The target is a Rieske domain-containing protein from Bacillaceae. The site considered here is built mostly from strands and loops, and mixes hydrophobic, polar and charged side chains.

Target sequence: MPVQAVKINLGKVRDFTKGTGTKVDLLKLSIAVFRLSDGTFRAIHNRCPRGEELVNGVVLKEYLFCEYHDCEIHLSNGKVEAGNEVVETFLVEVDKGFVYLTLE

The binder is a nanobody, which starts as: EVQLLESGGGEVQPGGSLRLSCAASGFTFSSSSMSWYRQAPGKQREWVSTILVAGKPMYAESVKGRFTISRDNAKNTLYLQMSSLRAEDTAVYYCATPNRDKPISRDLKNSIYWGQGTLVTVKP

Structure prediction before any mutation:
């Protein structure tokens, strides 16, 4: 069965602090949504390849520095700096002052 | 209940030093990353520094080399040693830690626990 796309309203843009992550936990999926210093949004799977949560890492420019390990993840493409792993990314859009997360 | 209580703010001359403290309770301090943020009059709150769970300190570019973040897990206390203070460092400084309790919530505003802040004034 194909998975239908779901668009989730995460709330007002102004309620998201720049440089921080917000966790979105669904039935089988945990997503970390980050607001960057330039005000744009990124969303990635909230698990690094080692199984640790990513949402509470430090965001600098387009990179996430992991809370528990010395790892660095590019938020636009999910690439892990020191490896071959890629963390899944998700579409986040702003429309009329609200933030929307698209899931398939 | 998470509580974060900042102290150590005050007035200081340019080039001076202050040490801020944040007494933490209501969560497992040693297993949480801890941050300092600041808010100058008329500006949005901005990130200053974070100490990660593994102990790695990270700093905003504007304070790198002048501020040192540290923690004492035995005392559940976060510190910010500030030196070479400048007028642009004048702000209310907030201790912060992530809210880890809930998946998606209708009230996303509570994704970070904040203290009430301590005022640092660097005189012109």

Numbering runs sequentially along each chain, with no antibody scheme. The site includes target residues L10, D15 to T17, T20 to K23, N56, V58, L60 and F65 to Y68. All structures and binding effects are computed, not measured, and may be mistaken. Each design is compared with the best so far, called the parent sequence. The first parent has no reliably modelled position on the target.

The first design changes V to A at position 53 in CDR2 and K to V at position 109 in CDR3, and comes out behind in the prediction. Neither it nor the parent docks convincingly, so contacts cannot explain the difference.

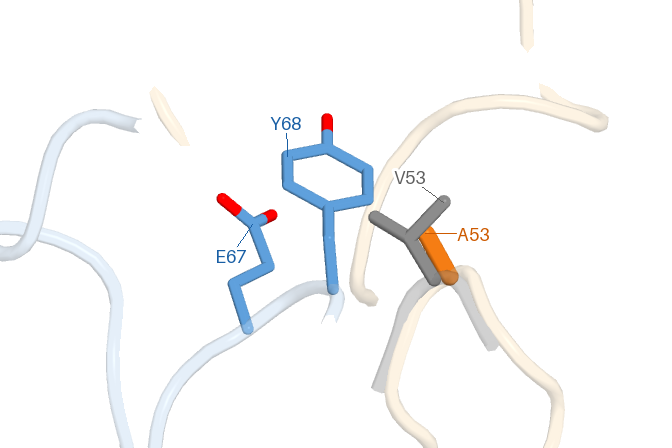
V to A at position 53 near target E67 and Y68, with the old side chain gray, the new one orange and target residues blue. Only one of the repeated predictions is pictured each time, with dashes for its possible hydrogen bonds; the discussion ignores those that don't recur across predictions.

Changing P to R at position 98 and S to D at position 111, both in CDR3, is expected to hurt. The loop gains two charged side chains and loses a proline's rigidity, but its placement remains too uncertain to interpret.

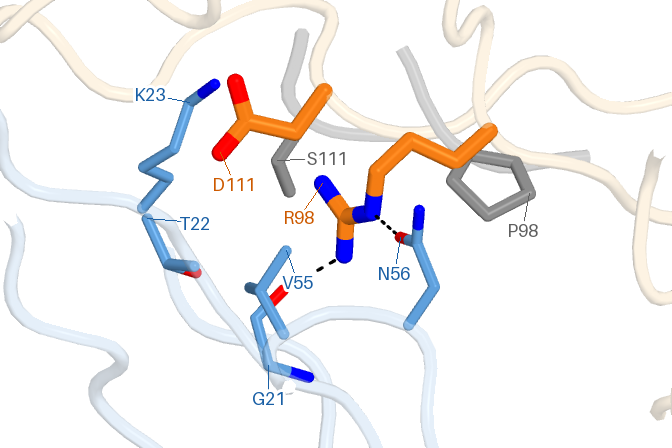
P to R at position 98 and S to D at position 111, with target G21 to K23, V55 and N56.

With I to S at position 104 in CDR3, predicted affinity increases. A defined complex now emerges, in which binder S104 just grazes target K23. With so little direct contact, the benefit may come from removing a bulky hydrophobic group and letting the loop settle. This design becomes the parent sequence.

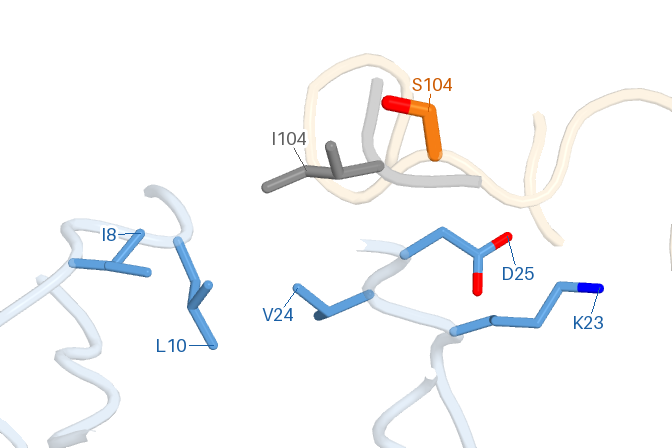
I to S at position 104, with target I8, L10 and K23 to D25.

Combining V to N at position 53 with P to L at position 103 is predicted to weaken binding greatly. In the parent, binder V53 rests against target E67 and Y68, and binder P103 against target K23. The mutant cannot be placed reliably, perhaps through loss of nonpolar packing in CDR2, rigidity in CDR3, or both.

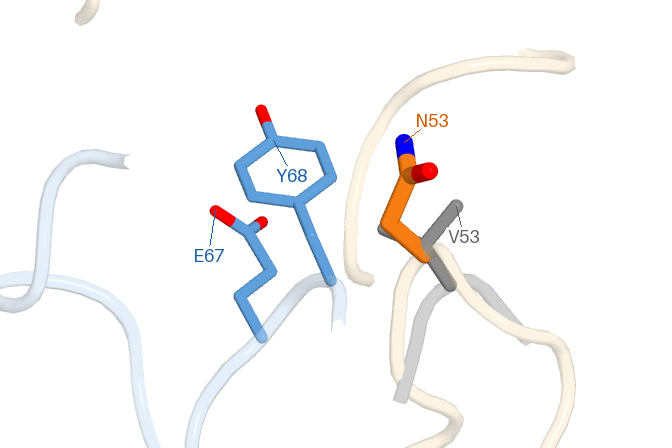
V to N at position 53, with target E67 and Y68.

Mutating Y to V at position 59 in CDR2 leaves predicted affinity about the same. Either side chain only brushes target L60, so the ring seems dispensable. Binder Q44 and P103 lose contacts with target K18 and K23, respectively, and the mutation is not kept.

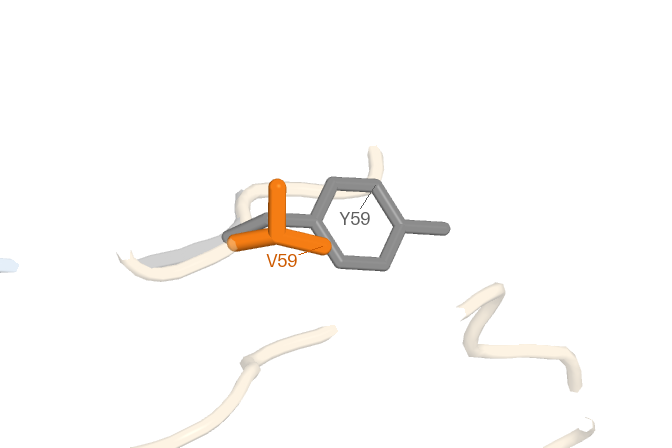
Y to V at position 59, with no target residue close enough to draw.

A design with A to K at position 54 and M to I at position 58 comes out ahead in the prediction. Within CDR2, position 54 trades a faint contact with target E67 for equally faint ones with Y68 and H69. Binder I58 retains packing against target V58 and F65 but not L60. Other contacts disappear, including a salt bridge from binder K56 to target D70, so the gain has no evident structural explanation. Both mutations are carried forward.

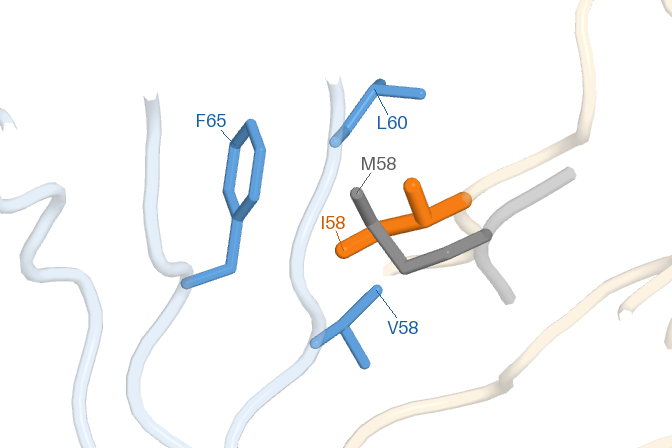
M to I at position 58, with target V58, L60 and F65.

After R to N at position 100 in CDR3, predicted affinity decreases sharply. Binder R100 forms a salt bridge with target E67 and a hydrogen bond to target Y68. Asparagine lacks both the charge and the reach, which may be why no dependable complex remains.

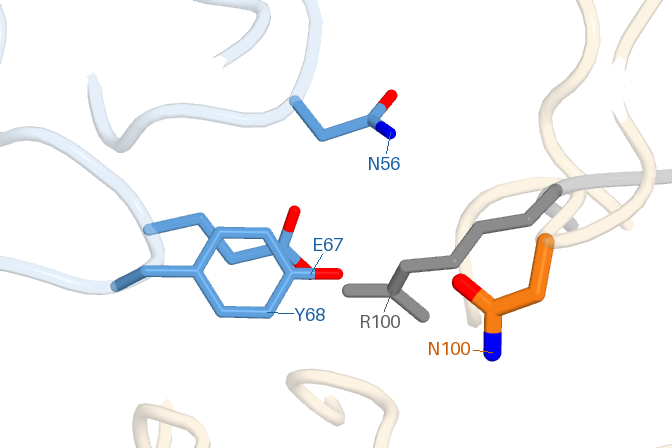
R to N at position 100, with target N56, E67 and Y68.

Pairing I to L at position 58 with I to R at position 112 is predicted to strengthen binding greatly. Binder L58 covers target L60 as well as V58 and F65, while position 112 in CDR3 still only skims target T20. The nanobody shifts, losing a backbone hydrogen bond from its S33 to target E67. Its P103 regains target K23, and its R106 meets target D15 and hydrogen-bonds to the backbone of target L10. Leucine may fit the hydrophobic patch better than β-branched isoleucine, although the two mutations' effects cannot be separated. Both enter the parent sequence.

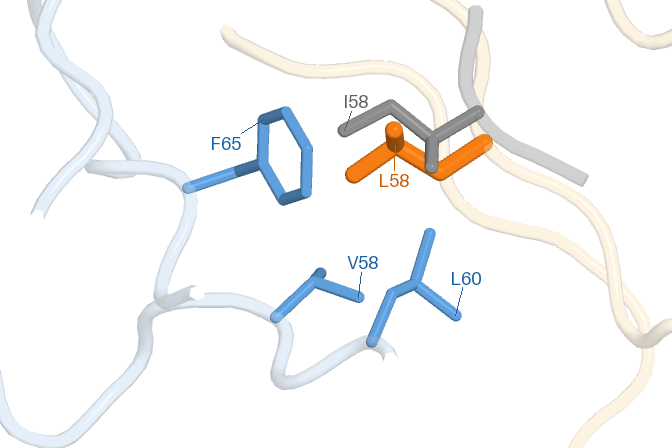
I to L at position 58, with target V58, L60 and F65.

The design with L to M at position 58 and R to W at position 106 is far inferior by the score. Methionine reaches the same hydrophobic residues as leucine. Tryptophan, however, makes no lasting contact, whereas arginine engages target L10, D15 and F16. The binder also moves and loses packing at its K56 and P103. Position 106 looks the likelier cause, but is not isolated here.

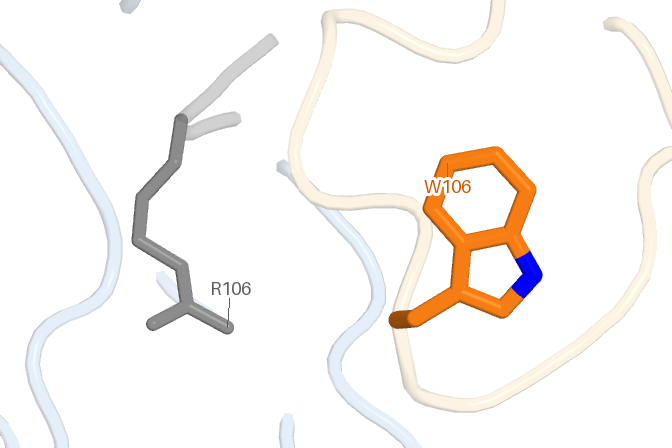
R to W at position 106, with the parent overlaid on the new pose and no target residue close enough to draw.

Introducing R to Y at position 106 alongside K to R at position 109 is expected to hurt. Binder Y106 lies against target L10, F16 and T22, but lacks arginine's hydrogen bond and its contact with target D15. Position 109 has no stable partner either way, while binder K54 approaches target R50, a possible source of repulsion.

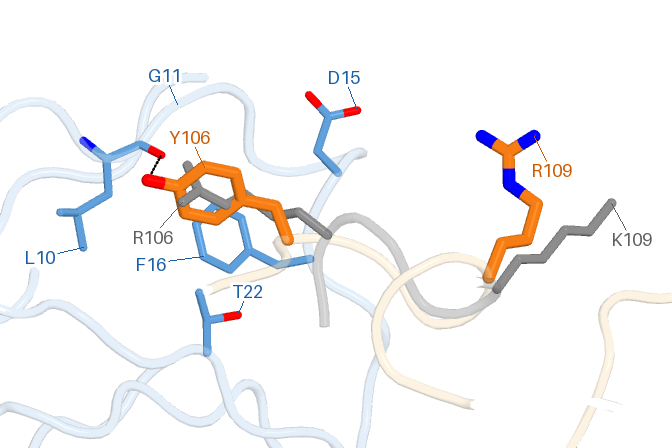
R to Y at position 106 and K to R at position 109, with target L10, D15, F16 and T22.

On its own, R to Y at position 106 comes out behind in the prediction. The ring contacts target F16 and T22, again without the bond to the L10 backbone. Aromatic packing apparently cannot replace a flexible, positive hydrogen-bond donor beside the target's acidic D15.

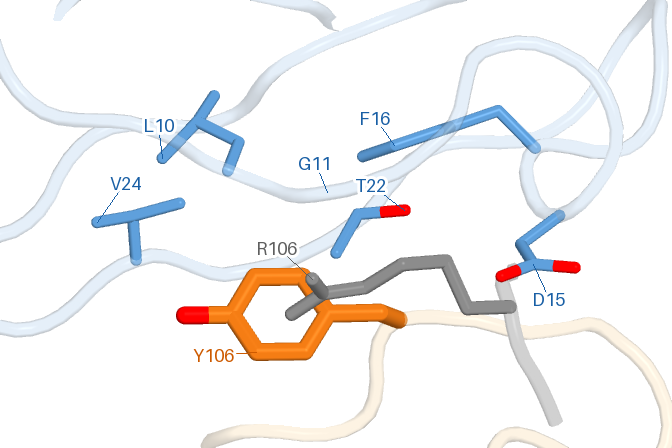
R to Y at position 106, with target L10, D15, F16 and T22.

Together, V to I at position 53 and S to D at position 104 are predicted to weaken binding substantially. Binder V53 pairs backbone to backbone with target E67, whereas I53 bonds to target D70 in a shifted complex. Position 104 moves from the edge of target G21 and T22 toward N56, and binder R100 loses its salt bridge and hydrogen bond. Either added bulk or added negative charge could drive this displacement.

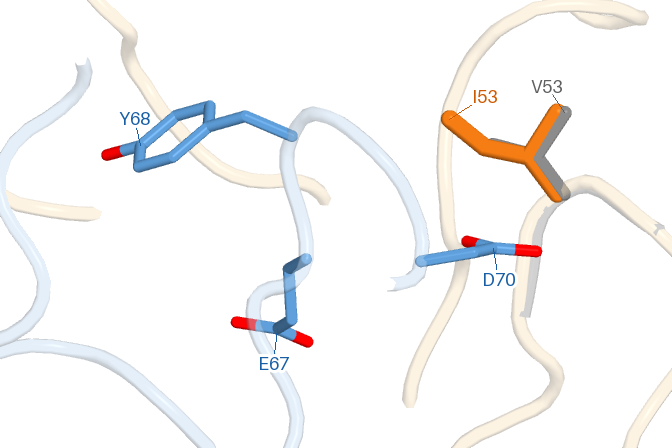
V to I at position 53, with target E67, Y68 and D70 and the parent overlaid on the new pose.

The mutation L to N at position 52 in CDR2 comes out roughly level in the prediction. Leucine sits against target F65 and E67, while asparagine keeps E67 and hydrogen-bonds to target D70 and the H69 backbone. Binder K56 and L58 lose some packing, which may offset the new polar contacts. The parent sequence stays unchanged.

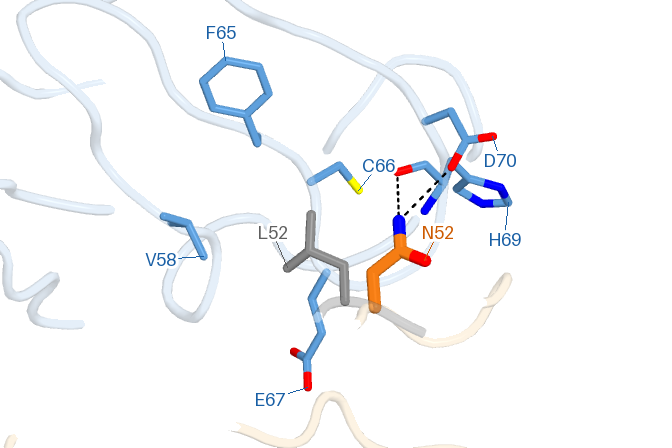
L to N at position 52, with target F65, E67, H69 and D70.

With R to K at position 100 and S to R at position 104, predicted affinity decreases markedly. Binder K100 still touches target Y68 but makes neither of arginine's polar interactions, and R104 hardly reaches target K23 and E53. As the complex rearranges, binder R106 leaves target D15 and F16. Charge alone may be insufficient at position 100, though bulk at 104 could also be responsible.

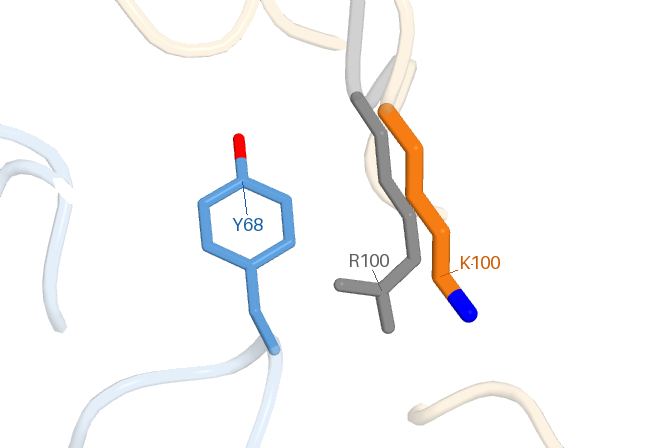
R to K at position 100, with target Y68 and the parent overlaid on the new pose.

A design carrying S to R at position 33 in CDR1 and R to S at position 112 falls far behind in the prediction. Binder S33 contacts target E67, and arginine adds target V58 and a hydrogen bond to the N56 backbone. Yet binder W47 and T50 lose target V58, and binder P98 loses target N56, suggesting that the long side chain crowds out its neighbours. Position 112 also gives up its marginal contact with target T20.

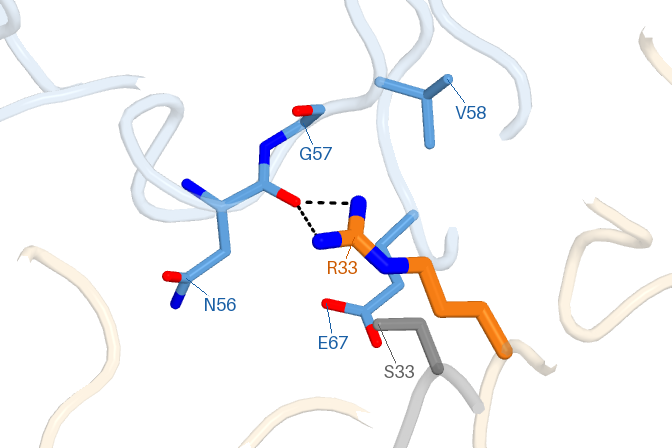
S to R at position 33, with target N56, G57, V58 and E67.

In CDR3, P to E at position 103 plus S to G at position 105 gives a design inferior by the score. The original residues pair with the target backbone at K23 and G21, and serine also hydrogen-bonds to target T17 and T22. Afterwards, only a backbone bond to T22 and a light touch on K23 remain. Both mutations could loosen the loop along this strand.

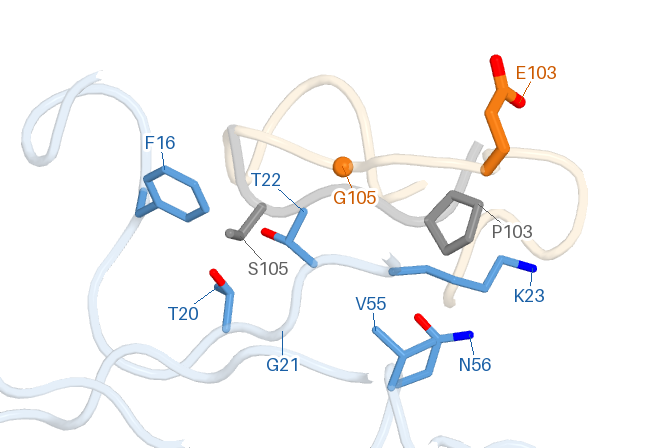
P to E at position 103 and S to G at position 105, with target F16 and T20 to K23.

Changing T to F at position 50 in CDR2 is expected to hurt severely. Threonine nestles against target V58, whereas the mutant has no trustworthy placement. The aromatic ring is probably too large for this space.

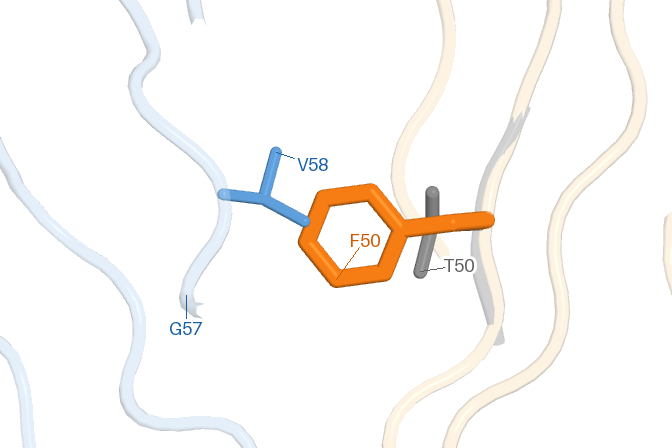
T to F at position 50, with target G57 and V58 and the variant overlaid on the parent's pose.

The mutation R to L at position 100 is predicted to weaken binding greatly. Leucine only grazes target N56 and Y68, forming no salt bridge to E67, and binder R106 loses target D15. A hydrophobic side chain seems a poor substitute for the guanidinium group.

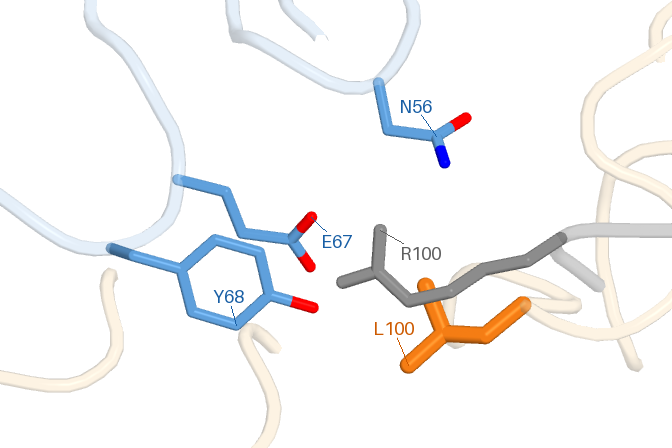
R to L at position 100, with target N56, E67 and Y68.

The best design overall carries A to K at position 54, M to L at position 58, I to S at position 104 and I to R at position 112. It comes out far ahead of the start in the prediction, with a confidently modelled interface.

Final sequence: EVQLLESGGGEVQPGGSLRLSCAASGFTFSSSSMSWYRQAPGKQREWVSTILVKGKPLYAESVKGRFTISRDNAKNTLYLQMSSLRAEDTAVYYCATPNRDKPSSRDLKNSRYWGQGTLVTVKP

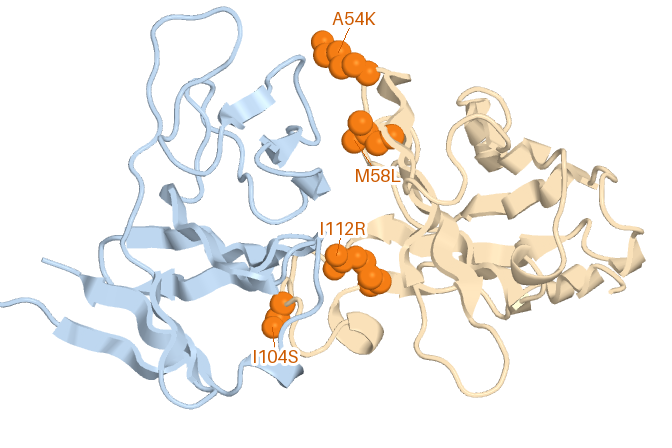
The final complex, with the target pale blue, the binder pale orange and side chains that differ from the start as orange spheres.

The predictions favor a binder that covers the target's hydrophobic V58, L60 and F65 using framework W47 and CDR2 residues T50, L52, K56 and L58, although asparagine is tolerated at 52. Target E67 and Y68 are best met by binder V53, with its backbone pairing, and R100, with its salt bridge and hydrogen bond. Further along CDR3, the preference is for proline at 103, a small serine at 104 and serine at 105 beside the target's T20 to K23 strand, then arginine at 106 near target L10, D15 and F16. The predictions argue against replacing either of these arginines or putting a large ring at binder position 50. Less certainly, because the mutations come in pairs, they also disfavor a long side chain at 33 and substitutions at 53, 103 or 105.